# Designing a minibinder against CheW

An aspartate stands out on a valine-rich strand of the bacterial chemotaxis protein CheW, placing a negative charge beside a largely nonpolar surface. All structures and binding effects described here are inferred by computation, not observed in experiments.

Target sequence: MDAQKNDVTQILTFSLGDQLFGINVLSVQDVLGAQKITNVTVADDAVAGVLNLRGRIVTVVDVRKPLHVNPDHNRADFMNIVVEHKGELFSLQIDSVGDVLSLNCVDLDDPPATMDHVWKNVSSGIYKLDGKLLVVLDIGMLLNAIGRSDKKQAI

Starting binder: SAHLAKVRFIAKAARLEQAVKQGRNPDDEYREAAEFLEENAQYFSPEELRENRREAEELYDAKDQ

Structure prediction before any mutation:
């Protein structure tokens, strides 16, 4: 074991159905309850529409689509995690928001071979928490998977 | 950092709001949010602290609606 200091990362956790996910706090701009969404016509079903947050347009993403998650409930009591990526705002629709965890970077493991390949493609790794897996999502990889490049061209 | 403290409070306030909307007892969520603000006051301006206290109180009081 190296004598180097262990680095700690701050992860905002959230759930989709029974699965725990996380994202780096540095990307998070806000967490909101239900919001009015204006529908848009796009090629990717993961884009749920847009919302106006204090004068800024925010692209709303139903992250269940790119993650192939089918939660048991269908209530419209989603929470919204607003993230910033390359100067643009996105709202991730999720089921429940969790706490911010301080986790040691050396404990981040590669995704197991049995993990859904879609999740592997958009994750930076996993943490093992009391018999559960926390899947850490990479915001850039997630947004690229849902056709994010179309937004840059439309401007 | 100030950003980390902001996000931690926002997450606790969102959990409080969700508890109230779901009809769960929000006492623990309110206590966590309020205690967090006082324990981390150094990361907020006085104005931010007043606003965040007000937000937590308003979210909590919505349980009586």

The binder lays its first helix across this surface, from target Val25 to target Met79, passing that aspartate, Asp99. Each round mutates the running best, which is initially the starting binder.

## Along the first helix

Q: What does R8T, partway along the first helix, do?

A: It ranks better and is carried forward. Threonine rests against target Val100, as arginine does. A compact, branched side chain may suit this nonpolar neighbour better than a long, charged one, though the unchanged contact does not settle the reason.

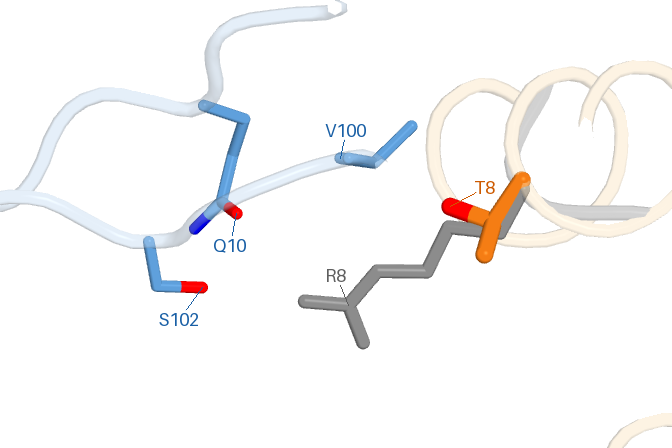
R8T near target Gln10, Val100 and Ser102, with the old side chain gray, the new one orange and target residues blue. Dashes in these pictures mark polar contacts in a single prediction; some don't hold up in repeat predictions, and the text doesn't count them.

Q: How does Q18M, farther down the helix, fare?

A: The predicted effect is strongly negative. Binder Gln18 hydrogen-bonds to the backbone of target Asp77 and Asp95 and lies against Met79 and Ser96. Methionine keeps only Met79, while binder Leu4 and Ala14 lose target Val25 and Val31, respectively. The amide probably anchors the helix through bonds methionine cannot supply.

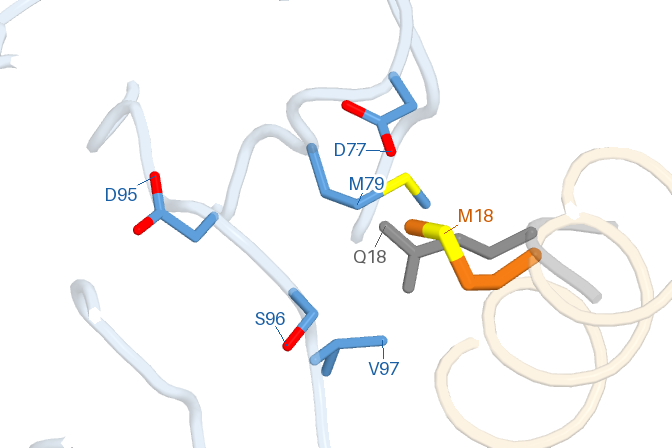
Q18M with target Asp77, Met79, Asp95 and Ser96.

Q: What comes of L4A+T8V+A11V+R15Q?

A: The combination ranks lower. Binder Val11 settles against target Val31 and Val97, Val8 keeps target Val100, and Gln22 gains a hydrogen bond to target Asp77. However, binder Ala4 hardly reaches target Gln10 and Val25, Gln15 lacks arginine's salt bridge to target Asp99, and Gln18 lets go of target Asp95 and Ser96. The losses seem to outweigh the gains, but no single mutation can be blamed.

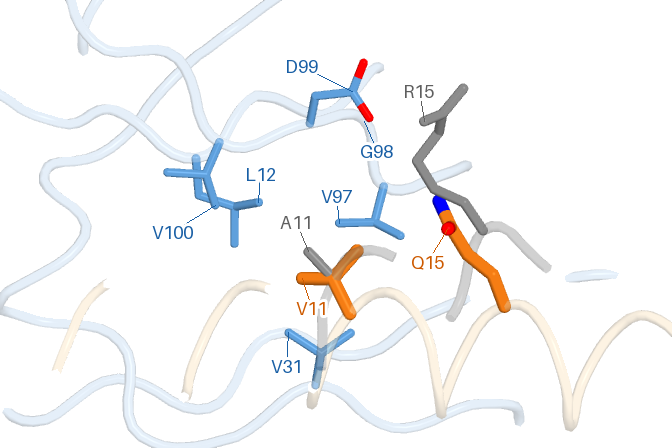
A11V+R15Q with target Val31, Val97, Gly98 and Asp99.

Q: What happens with A14D, in the middle of the binding face?

A: It ranks far worse. Alanine sits against target Val31, and with aspartate the binder cannot be placed reliably. Burying a charge on this nonpolar patch is probably costly.

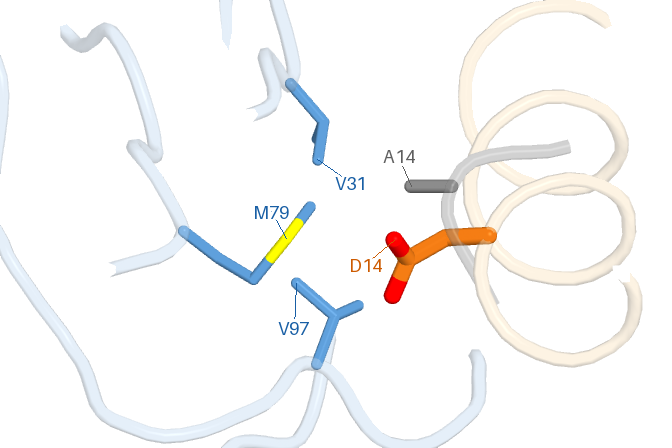
A14D with target Val31, Met79 and Val97.

Q: How does H3V, at the start of the helix, compare?

A: It scores far below the running best. Histidine hydrogen-bonds to the backbone of target Val25 and Val28. Valine's side chain cannot do this, which may be why no dependable binding arrangement emerges.

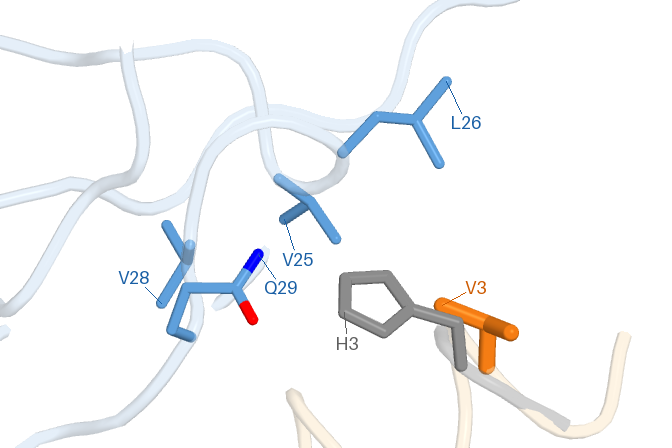
H3V with target Val25, Leu26 and Val28.

Q: What does A14G do?

A: The predicted effect is positive, and it joins R8T in the running best. Glycine only grazes target Val31, Met79 and Val97, giving up alanine's firmer contact with Val31, and binder Leu4 loses target Val25. These contacts do not explain the gain. Given the aspartate result, one possibility is that the site has little room for a side chain.

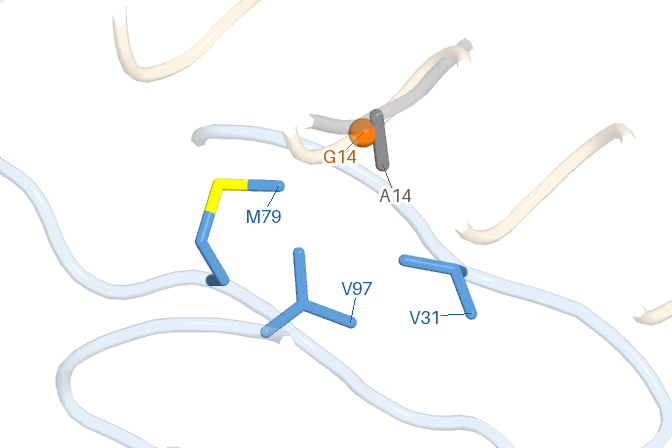
A14G with target Val31, Met79 and Val97.

## The binding face and its surroundings

Q: What is the effect of Q65N, at the binder's tail?

A: The ranking is essentially unchanged, and the mutation is not kept. Neither amide has a lasting contact with the target.

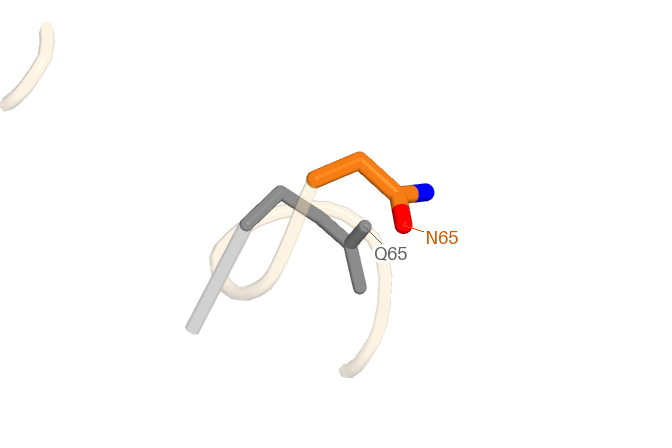
Q65N, with no target residue close enough to draw.

Q: How does I10F+A11D+K12Y+K21D fare?

A: It is expected to hurt greatly, and the binder has no reliable placement. In the running best, Ile10 lies against target Asp30 and Val31, Ala11 skims a nonpolar patch around target Leu12, and Lys12 and Lys21 make little or no contact. Bulk at position 10 or charge at 11 could be responsible, but neither is isolated.

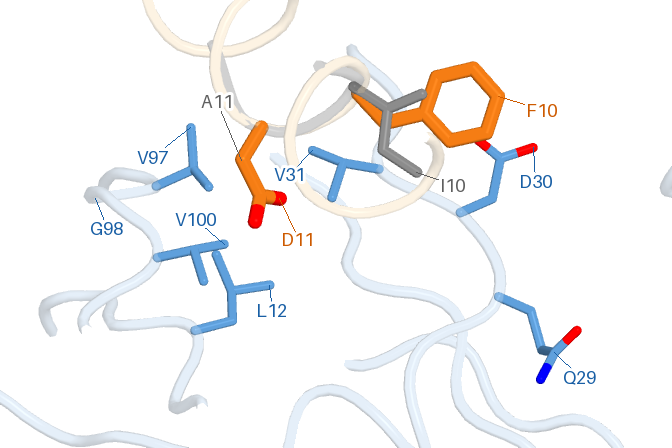
I10F+A11D laid onto the earlier design's pose, with target Leu12, Asp30, Val31 and Val97.

Q: What follows from E35R, a charge reversal in the second helix?

A: It ranks about level and is left behind. Neither side chain steadily engages the target, and although binder Leu4 regains target Val25, no clear benefit follows.

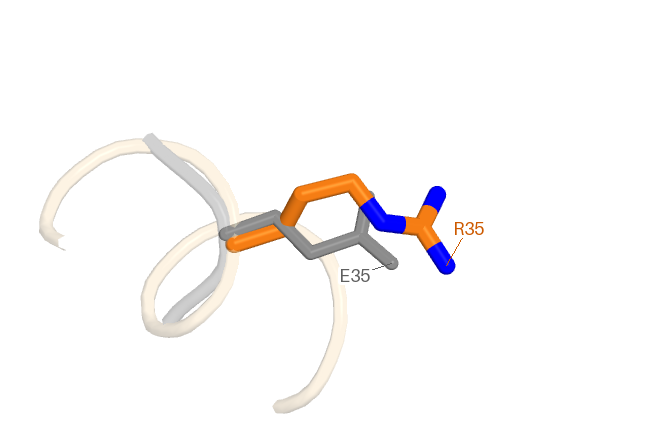
E35R, with no target residue within drawing distance.

Q: What does K21I do near the end of the first helix?

A: It ranks worse. Lysine brushes target Gly33 and Ala34, isoleucine brushes Ala34 and Asp77, and binder His3 picks up target Leu26. Such contacts explain little, though a flexible, positive side chain may better suit a rim near an aspartate.

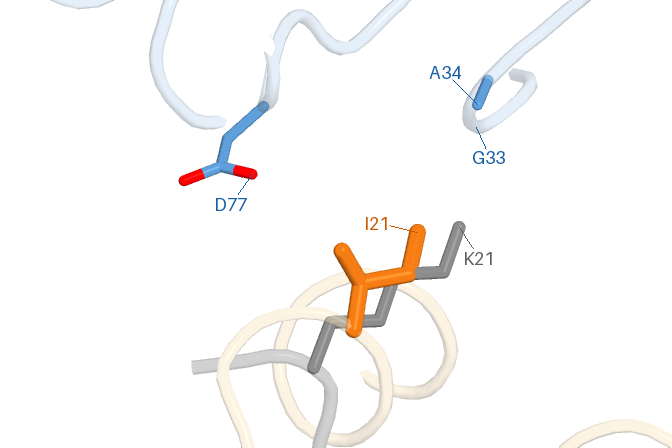
K21I with target Gly33, Ala34 and Asp77.

Q: Where does L4I+A11M+E17V+Q22I rank?

A: It ranks far lower, with no trustworthy model of the complex. Beforehand, binder Leu4 meets target Gln10, while Ala11, Glu17 and Gln22 touch the target only lightly. Methionine might crowd the space around position 11, but the other mutations could matter as much.

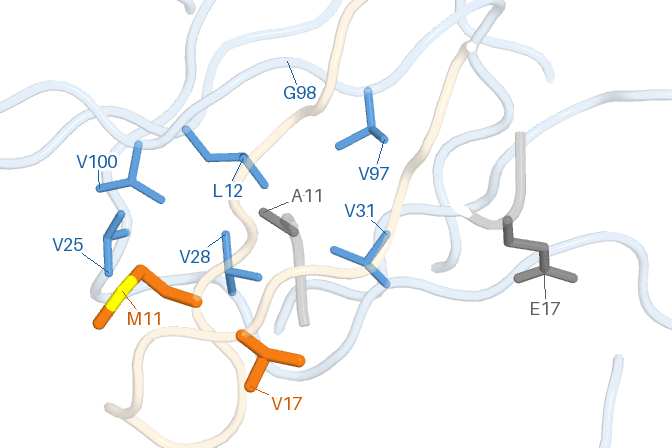
A11M+E17V laid onto the earlier design's pose, with target Leu12, Val31, Val97 and Val100.

## Around target Val25 and Val28

Q: What happens with V7H?

A: The predicted effect is strongly negative. Valine nestles against target Val25 and Val28, whereas histidine leans on Leu26 and bonds to the Val28 backbone. New contacts appear elsewhere, but binder His3 loses its bonds to target Val25 and Val28, suggesting that the newcomer displaces it.

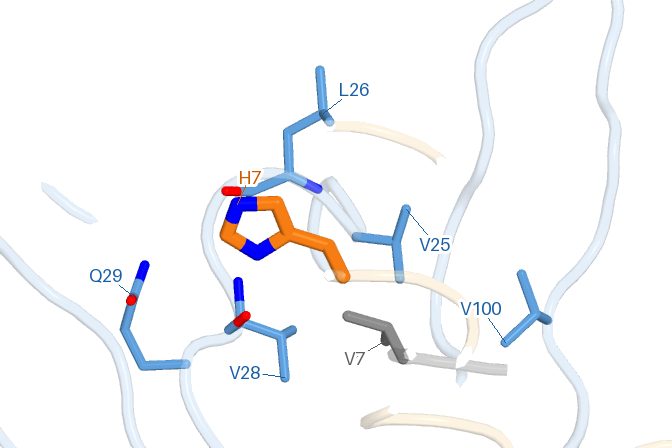
V7H with target Val25, Leu26 and Val28.

Q: How does L4Q, a turn earlier, compare?

A: It scores far below the running best. Glutamine keeps leucine's contact with target Gln10 and adds Val25, so the contacts do not account for the drop. A polar amide may be harder to bury here than leucine.

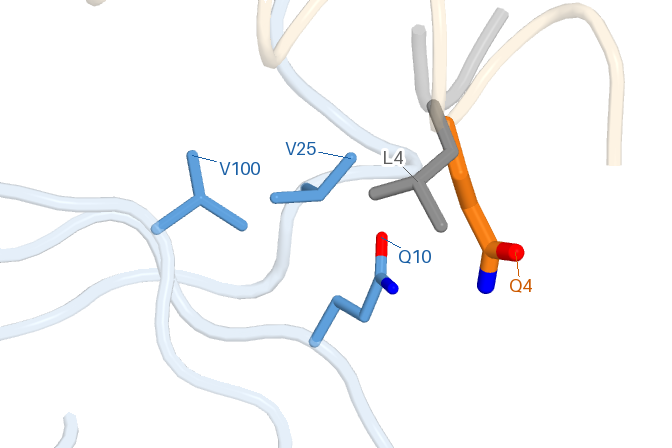
L4Q with target Gln10, Val25 and Val100.

Q: What about V7N?

A: It is expected to hurt. Asparagine still touches target Val25 and bonds to the backbone of Val25, Leu26 and Val28, but binder His3 again loses its own bonds. Both polar replacements for binder Val7 appear to compete with His3 for the same stretch of backbone.

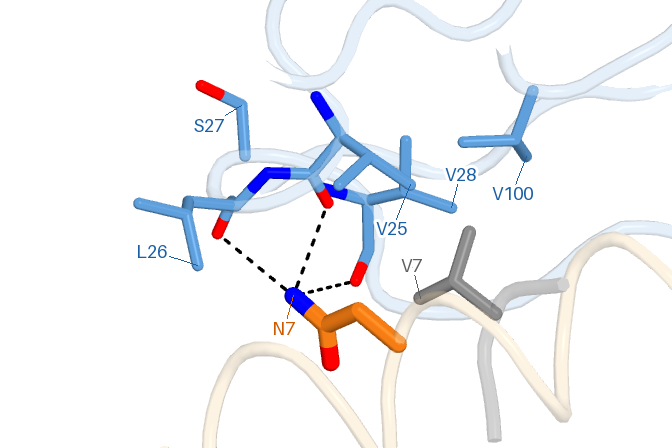
V7N with target Val25, Leu26 and Val28.

## The target's strands and their edges

Q: What does R15A do?

A: It ranks far worse. Arginine stretches over target Val97 and Gly98 to form a salt bridge with Asp99, while alanine scarcely reaches Val97. Both length and charge probably matter, consistent with the earlier combination containing R15Q.

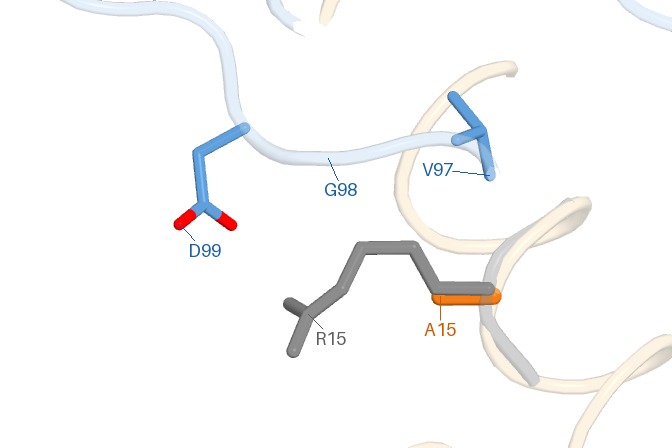
R15A with target Val97, Gly98 and Asp99.

Q: How does K6R+F9Y+I10L+S45T fare?

A: It ranks much lower, and the binder docks differently. Binder Leu10 meets target Val100 in place of isoleucine's Asp30 and Val31. Position 6 loses its faint touch on target Gln29, and positions 9 and 45 remain without stable contacts. Losing isoleucine's shape is a plausible cause, though unproven in this combination.

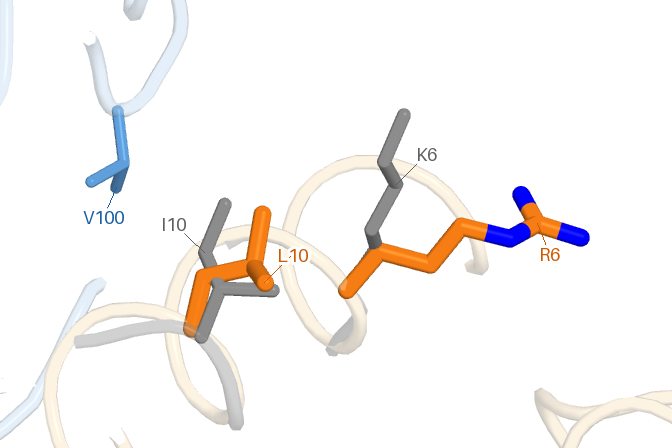
K6R+I10L with target Val100, the old binder laid onto the new pose.

Q: What comes of K6R+K21R+E35Q+E48Q?

A: This set ranks higher and is carried forward whole. Binder Arg6 hydrogen-bonds to the backbone of target Gln29, which lysine only grazes, and Leu4 regains target Val25. Binder Arg21 skims target Ala34 and Asp77, while positions 35 and 48 stay off the interface. The new bond may help, as may removing negative charge when the site carries several aspartates, but the credit cannot be divided.

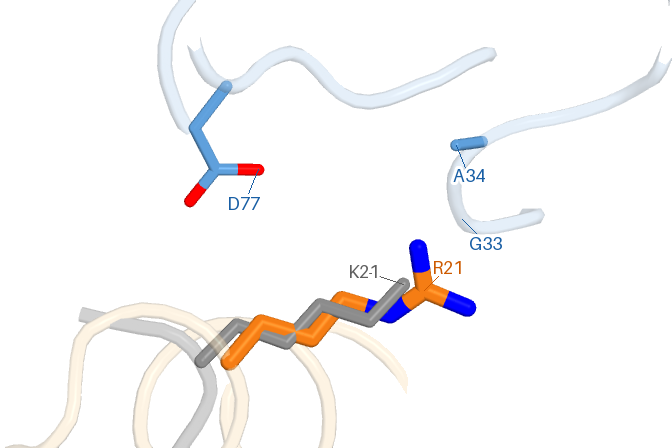
K21R with target Gly33, Ala34 and Asp77.

Q: What is the effect of I10V?

A: The predicted effect is neutral, so isoleucine stays. Valine covers the same target residues, Asp30 and Val31. Both side chains branch next to the backbone, which may be the feature this spot prefers.

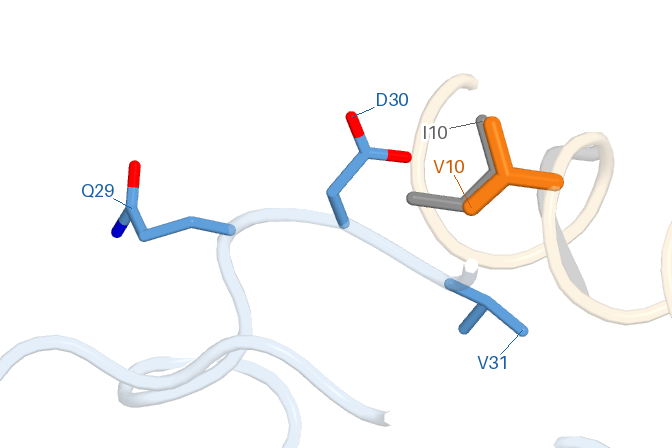
I10V with target Gln29, Asp30 and Val31.

Q: How does E17Y compare?

A: It ranks about the same and is not adopted. Glutamate only skirts target Leu32, Gly33 and Met79, whereas tyrosine presses on Gly33 and Met79 and bonds to the Ala34 backbone. Binder Arg15 also gains contact with target Asp99, but Gln18 and Gln22 lose their hydrogen bonds to target Asp95 and Asp77. The gains and losses may cancel.

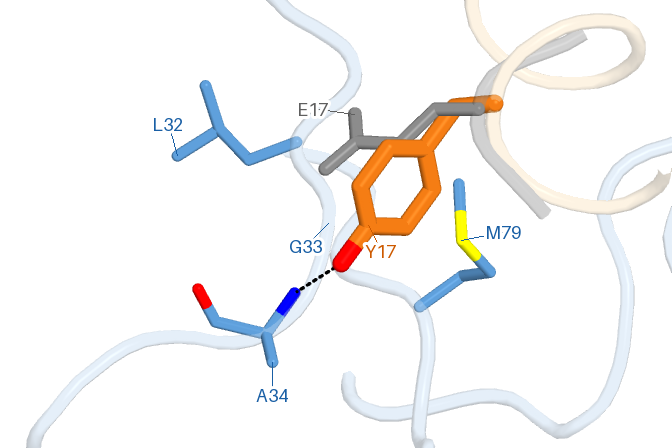
E17Y with target Leu32, Gly33, Ala34 and Met79.

## The whole interface

The best design overall carries K6R+R8T+A14G+K21R+E35Q+E48Q. It ranks far better than the start, and its interface is predicted with confidence.

Final binder: SAHLARVTFIAKAGRLEQAVRQGRNPDDEYREAAQFLEENAQYFSPEQLRENRREAEELYDAKDQ

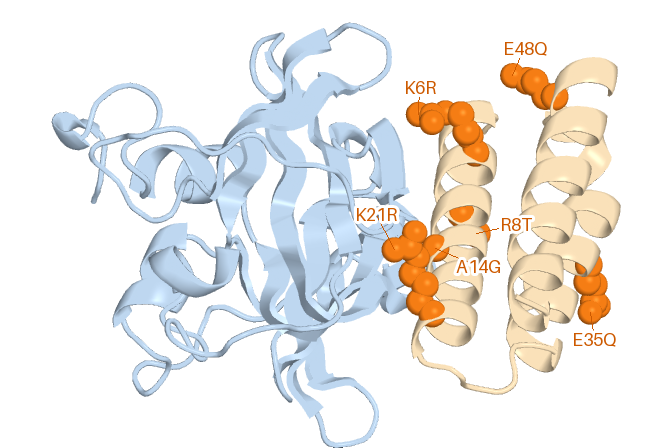
The final complex, with the target pale blue, the binder pale orange and side chains that differ from the start as orange spheres.

The predictions favor a helix with polar anchors flanking a compact, mostly nonpolar face. Binder His3 bonds to the backbone of target Val25 and Val28, binder Gln18 bonds to that of target Asp95, and the long, positive Arg15 pairs with target Asp99. Binder Arg6 and Gln22 add bonds to target Gln29 and Asp77, though their separate value is untested. Between the anchors, the favored binder residues are leucine at 4, valine at 7, threonine at 8, isoleucine or valine at 10, glycine at 14 and, on evidence from combinations only, alanine at 11.

The predictions disfavor nonpolar replacements for the anchors, polar side chains at 4 or 7, negative charge at 14 and isoleucine at 21. A new hydrogen bond is not expected to help when it costs the binder an existing anchor.